# Shaping a minibinder for a halobacterial TrkA-N protein

The target is a TrkA-N domain-containing protein from Halobacteria: MINPTPSNEPDPAEGAAATHYILGGAHIGVAIAERLRAEGQQVAIVDEPSPSEDIPSVVGDPAAMDVLAESGVEDASTVIAATKSDRRNLLIAQLVGVQFDVPRVLALVNDPSRRGAFADAGHEPLCVTTMLSEAVGEVV

The starting design is an 81-residue minibinder: MSKAELNKRRFERFKKMLREDFKEPGEAKRDLKTIAKLAAEFIKVLGVRKELKKLLKTLAKTNPDAEILAKFVEEEIKKNQ

Folding the sequences together gives this model.
């Protein structure tokens, strides 16, 4: 059965808005979003400059509260803080968790020694350095 | 863990972040308004206004960005009234 006409995205009132928000990350954020969409997930990106023509995006600074408030992040089930800065990712994760009560906040962490700071705040660190080194080890 | 317990742990981490990020002028300057909004949210959900003001006064002794942050926090609190 063909889905009875997908409504025009994005309609923030429908609850068919993005389930997962990727905050920053440039091409890494787009790659994460593309993979999740290929698995059938509803995603949006918050970043500047505009990260993709194909993925629902809000153009703006992913650490700016006004941008996040207008993007629909408050309705997200998952937020992924994906900027290049561990400090900004912790700030974003704290803000999202406290102000929007998002149930699951993931954060990319580049410096493994900072992993504990994210866990202490109740966030799920994804250590890029560990994942990359393991991936290289798998192929060499 | 309850949401209230999570927010208390988040606040302890936030205080640590303030001490680390405000050791040197300029380190957090890009994000002062966002930090102020987060601080105002902690005040709203935990009632920690006096504790935050004391911390910011301490940081302001060595970092003028903390004085600017304190002004932004007060502006955010007024917006919520």

The target site is largely helical, with a hydrophobic strip formed by L90, L91, L95 and V98. Around it lie the target's positive R87, R88 and R114 and negative D61, D101 and D120. The binder meets this surface mainly through its first two helices.

All structures and binding effects here are computed, not measured. Each variant is built on the best design so far and compared with it, and only helpful variants carry forward.

## 1. What does R10T do?

R10T is predicted to be very harmful. In binder helix 1, R10 lies against target Q94, G97, V98 and A121 and hydrogen-bonds to the G97 and A121 backbones. With threonine, no reliable binding arrangement emerges, probably because it cannot reproduce these long-reaching contacts.

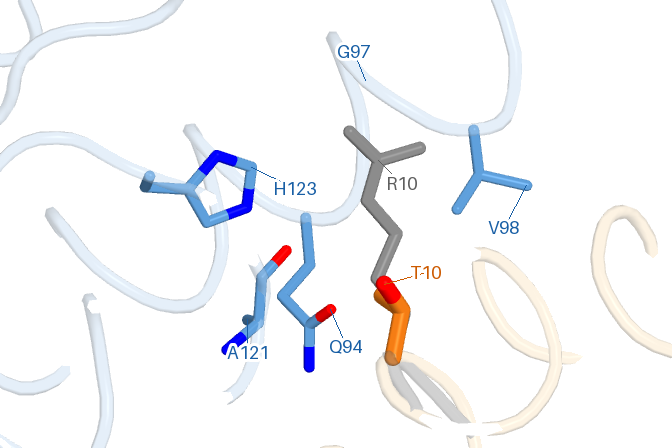
R10T overlaid on the earlier pose, with the old side chain gray, the new one orange, and target Q94, G97, V98 and A121 blue. Throughout, dashed lines are the polar contacts of just the one model drawn; the discussion ignores those that don't recur across predictions.

## 2. How does K3T + D21E fare?

This pair of helix 1 swaps is predicted to be harmful. Threonine gives up K3's salt bridge to target D101 and hydrogen bond to the G97 backbone, while E21 keeps the salt bridge to target R87. That points toward K3T, though neither swap is tested alone.

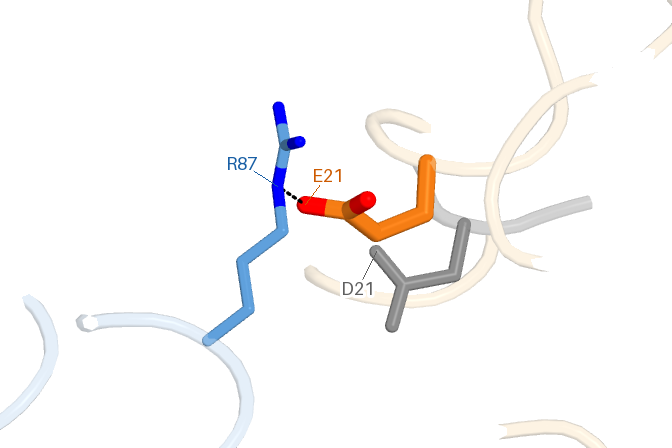
D21E beside target R87.

## 3. What happens with F14I + L38F?

The prediction is strongly harmful. Binder F14, in helix 1, only grazes target Q94, while L38, in helix 2, nestles against Q94, L95 and V98. The variant has no dependable pose. Phenylalanine may crowd the interface, or losing F14 may unsettle the binder's fold.

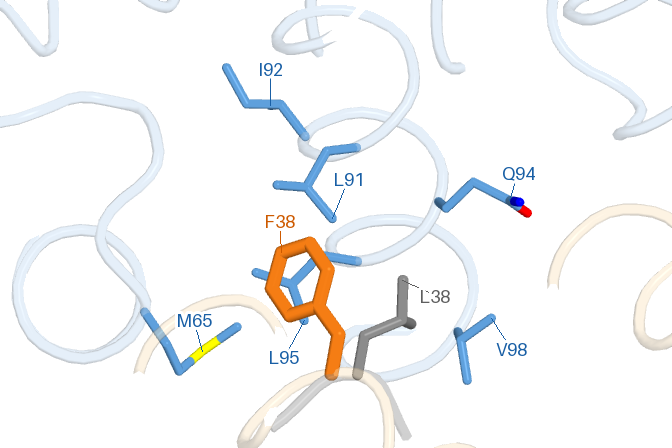
L38F overlaid on the earlier pose, near target Q94, L95 and V98.

## 4. What about D21L?

D21L is predicted to be very helpful, giving a new best design so far. Leucine still rests against target R87, though the salt bridge is gone. Along helix 1, M17 gains contact with target L90 and L91, R10 replaces K3 as the partner of target D101, and R9 leaves target D120. Removing a charge may let the helix settle onto the hydrophobic strip.

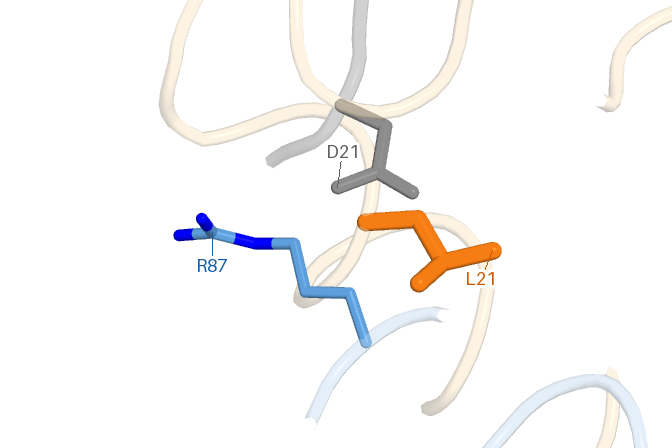
D21L next to target R87.

## 5. What follows from R10L + D31S?

Together they are predicted to be severely harmful, and the binder cannot be placed with confidence. Binder R10 had paired with target D101, and D31, in helix 2, with target R88. Neither replacement can form a salt bridge, so either loss could be responsible.

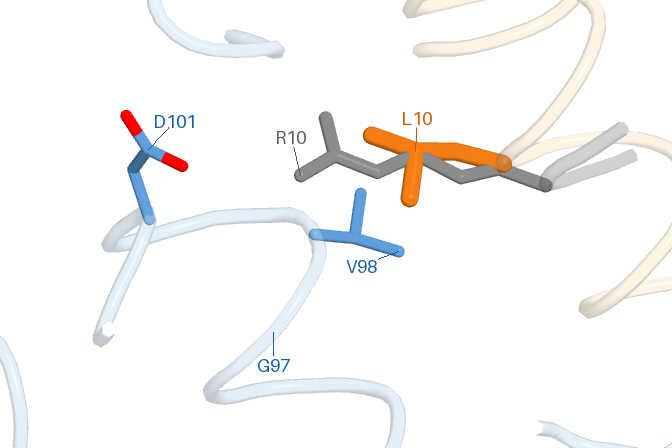
R10L with target G97, V98 and D101.

## 6. What does reversing a charge with E27R do?

The reversal is predicted to be highly harmful. E27, in the loop between binder helices 1 and 2, forms a salt bridge with target R87. Arginine instead lies against target L90, the binder shifts, and R10 loses its contacts with target G97, V98 and D101. Repulsion from R87 may drive the move.

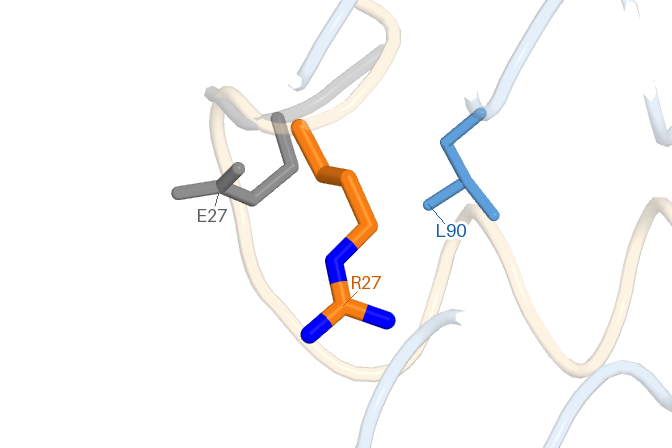
E27R near target L90, with the old binder overlaid on the new pose.

## 7. How does R49Y compare?

R49Y is predicted to be harmless, with no real gain, and is not kept. This position lies in binder helix 3, where neither side chain makes lasting contact with the target.

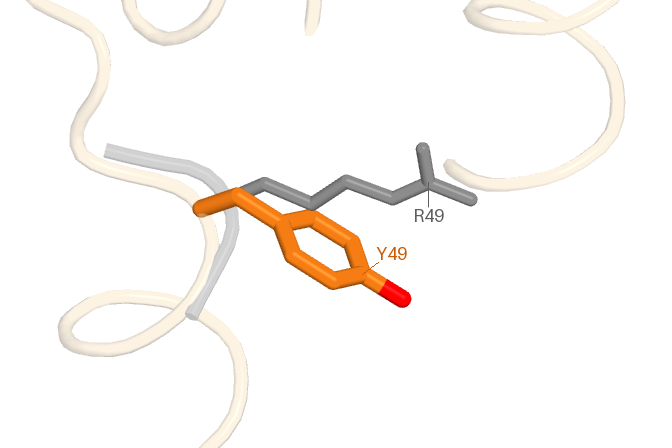
R49Y, with no target residue close enough to draw.

## 8. What comes of E27Y + D31W?

These swaps are predicted to be very harmful, leaving no convincing bound pose. The two binder acids had formed salt bridges with target R87 and R88. Aromatic rings supply no matching charge, and tryptophan may be too bulky beside target L91.

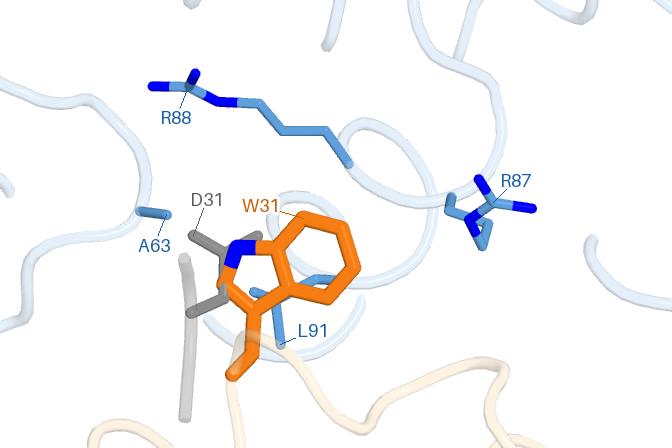
D31W among target A63, R87, R88 and L91.

## 9. What is the effect of K37A?

The predicted effect is strongly harmful. In binder helix 2, K37 leans on target M65, whereas alanine only brushes M65 and Q99. Lysine's long carbon chain probably supplies useful packing, though this one contact hardly explains so large an effect.

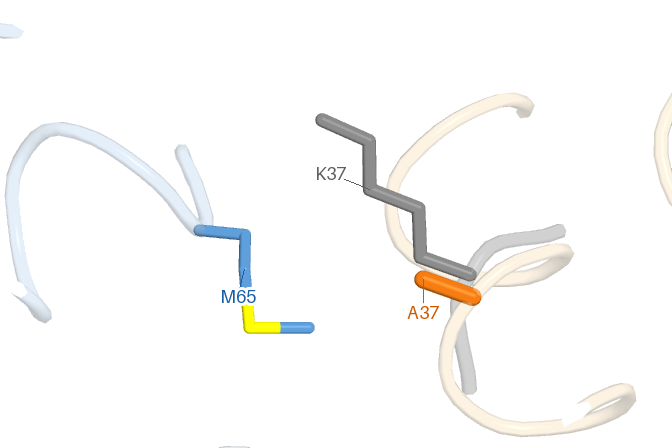
K37A beside target M65.

## 10. What does one extra carbon do in D31E?

D31E is predicted to be very harmful. Glutamate keeps the charge and the contact with target L91, yet loses the salt bridge to R88. Binder R10 also loses its hydrogen bond to target G97. Side-chain length seems to matter here along with charge.

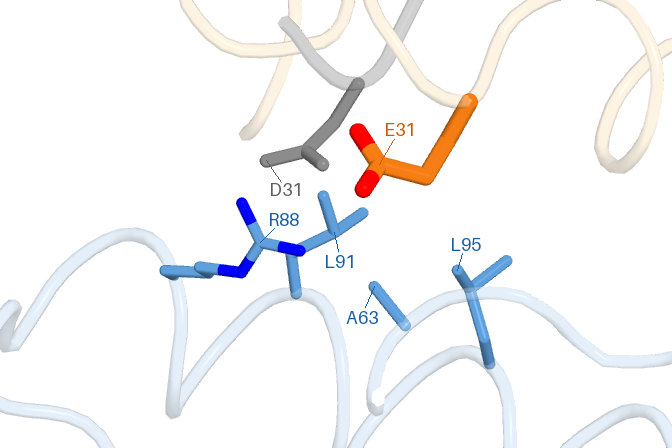
D31E with target A63, R88, L91 and L95.

## 11. Where does R13N + E20Y lead?

This helix 1 pair is predicted to be helpful and carries forward. E20 had touched target L90 and formed a salt bridge with R114; tyrosine spreads across R87, L90, R114 and A117, a surface that plausibly suits a broad ring. Binder N13 retains arginine's contact with target A121 and adds a hydrogen bond to its backbone. Binder K3 regains target D101, and K16 bonds to the target's D120 backbone. Neither swap can be credited alone.

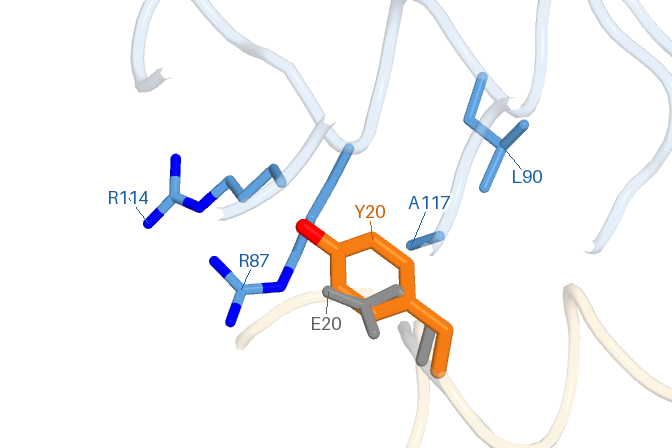
E20Y against target R87, L90, R114 and A117.

## 12. How does R10Y play out?

R10Y is predicted to be harmful. Tyrosine still touches target V98 but lacks arginine's hydrogen bond to G97 and salt bridge to D101. Packing alone appears insufficient at this binder position.

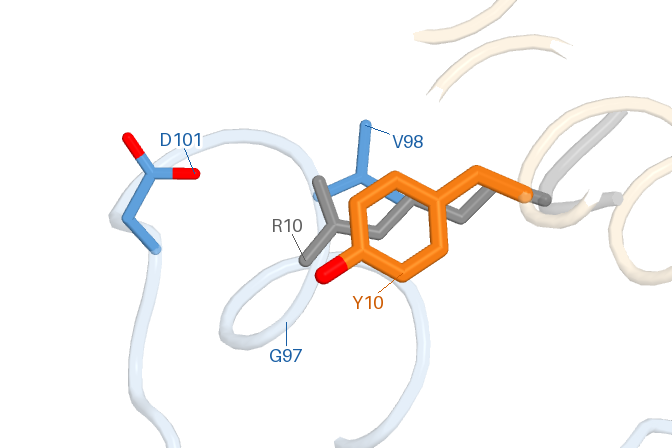
R10Y near target G97, V98 and D101.

## 13. What changes with D31V?

Valine is predicted to be highly harmful here. It stays against target L91 and removes a like-charge encounter with D61, but cannot pair with R88. As with D31E, the missing salt bridge is a likely cause.

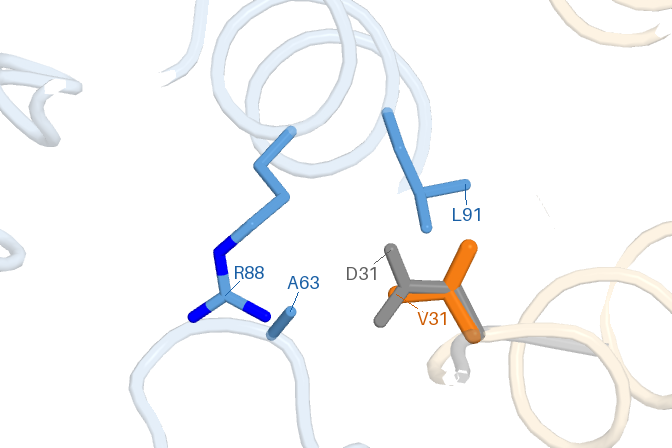
D31V beside target A63, R88 and L91.

## 14. What does E27I + E41F bring?

The combination is predicted to be helpful and joins the best design so far. In binder helix 2, F41 settles onto target V98 and Q99, which glutamate hardly reached. In the loop, I27 gives up the salt bridge to target R87, while the backbones of binder L21 and E24 gain hydrogen bonds to that arginine. Better cover of the hydrophobic strip may contribute, but the swaps are not separated.

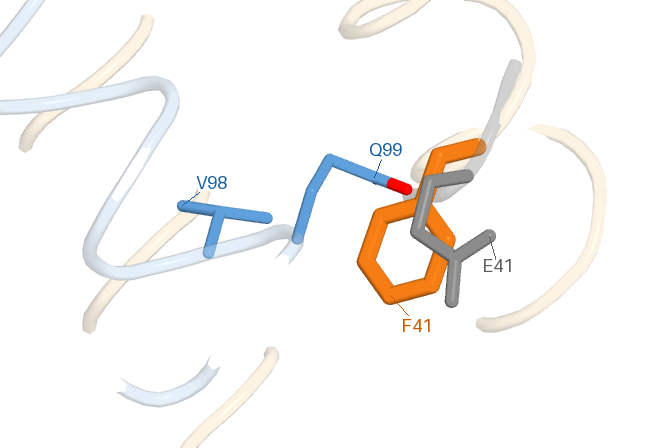
E41F against target V98 and Q99.

## 15. What about Y20R?

Y20R comes out as harmless in the prediction, but no better, so tyrosine stays. Arginine keeps contact with target A117 and trades those with L90 and R114 for a salt bridge to D120. The gains and losses may roughly cancel.

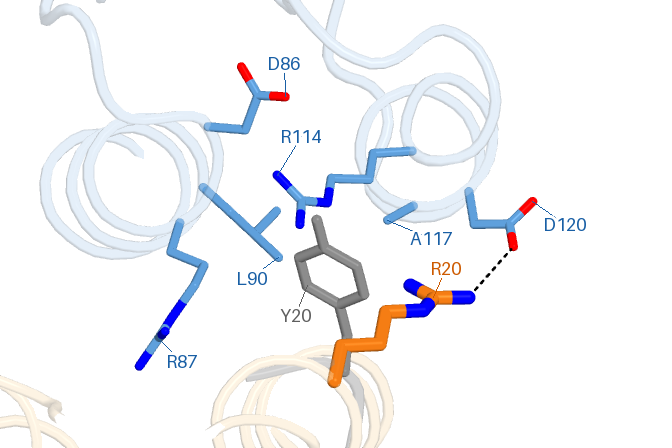
Y20R among target L90, R114, A117 and D120.

## 16. How does N13R + L21Q compare?

The pair is predicted to make little difference and is not kept. Binder R13 touches target A121 and G122 without asparagine's hydrogen bond. Binder Q21 preserves leucine's contacts with target R87 and adds a bond to its backbone, suggesting that position 21 need not be hydrophobic.

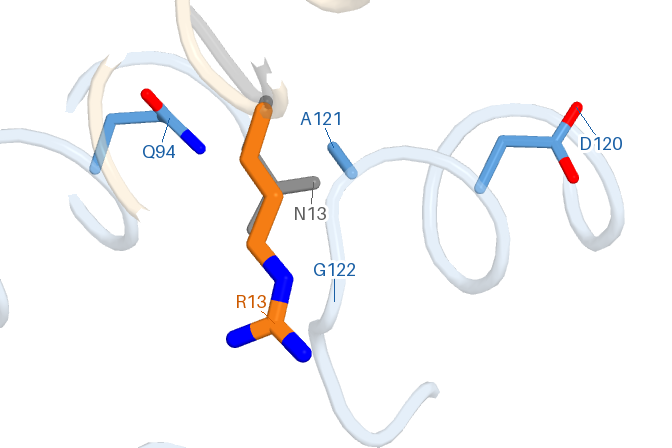
N13R near target Q94, D120, A121 and G122.

## 17. What happens with E24L + D31K?

This variant is predicted to be severely harmful. In the binder loop, L24 rests on target R87 where E24 made a backbone hydrogen bond. Binder K31 gains a salt bridge to target D61 but puts positive charge beside R88, aspartate's former partner. The single swaps at 31 make D31K the likelier cause.

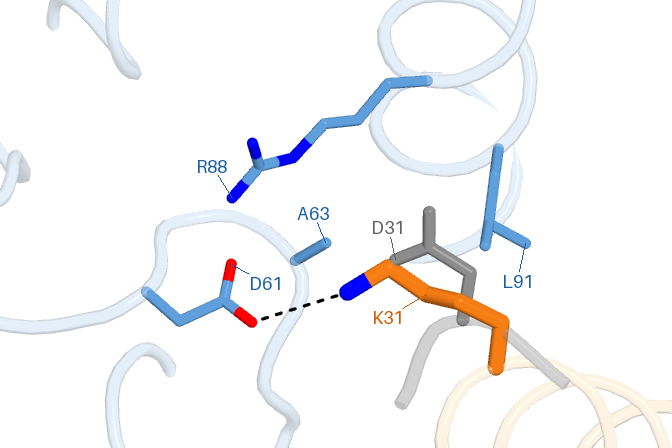
D31K with target D61, A63, R88 and L91.

## 18. What does N13H do?

Histidine is predicted to be harmless, without an advantage, so the binder keeps N13. Like arginine, it touches target A121 and G122 and drops the hydrogen bond to the A121 backbone. That bond appears dispensable.

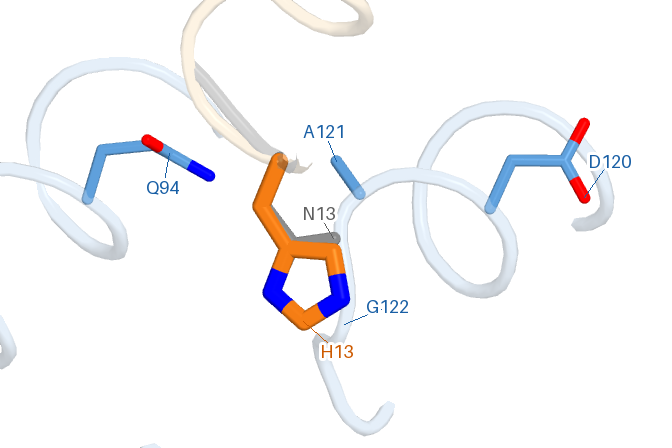
N13H beside target Q94, D120, A121 and G122.

## 19. How does Y20N + T34K fare?

The prediction is very harmful. Binder N20 retains only target A117 from tyrosine's contacts. In helix 2, T34 had hydrogen-bonded to the target's A63 backbone and touched L91 and L95. Lysine loses that bond and the L91 contact, and pairs with target D61 while approaching positive R88. Lost packing and repulsion could both contribute.

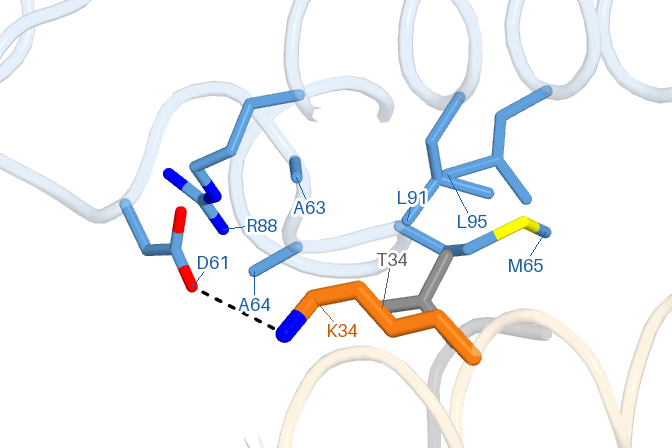
T34K among target D61, A63, A64, R88 and L95.

## The resulting design

The best design overall is variant 14, which carries R13N + E20Y + D21L + E27I + E41F and is predicted to be far better than the start, with a confidently modelled interface.

Its sequence is: MSKAELNKRRFENFKKMLRYLFKEPGIAKRDLKTIAKLAAFFIKVLGVRKELKKLLKTLAKTNPDAEILAKFVEEEIKKNQ

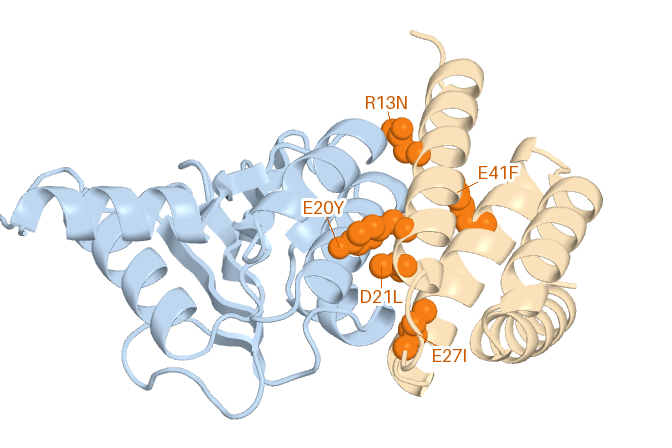
The final complex, with the target pale blue, the binder pale orange and side chains that differ from the start as orange spheres.

## What this target wants from a binder

The predictions favor two charged anchors on the binder. Arginine at 10 reaches target G97, V98 and D101, and aspartate at 31 pairs with target R88 while touching L91. Every variant that replaces either fares worse, even with glutamate at 31.

Between the anchors, binder M17, I35, L38, F41 and F42 cover the target's hydrophobic strip in the model, and T34 bonds to the target's A63 backbone. The predictions also favor keeping lysine at 37 against target M65, an uncharged residue at 21 beside target R87, and a large side chain, tyrosine or arginine, at 20. Binder positions 13 and 49 look tolerant.

The predictions argue against positive charge at binder positions 27 and 31, near target R87 and R88. Lysine at 34, phenylalanine at 38 and threonine at 3 are also suspect, though each appears only in a pair. Salt bridges are best judged one by one: the favored design gives up both of those to target R87 and keeps the one to R88.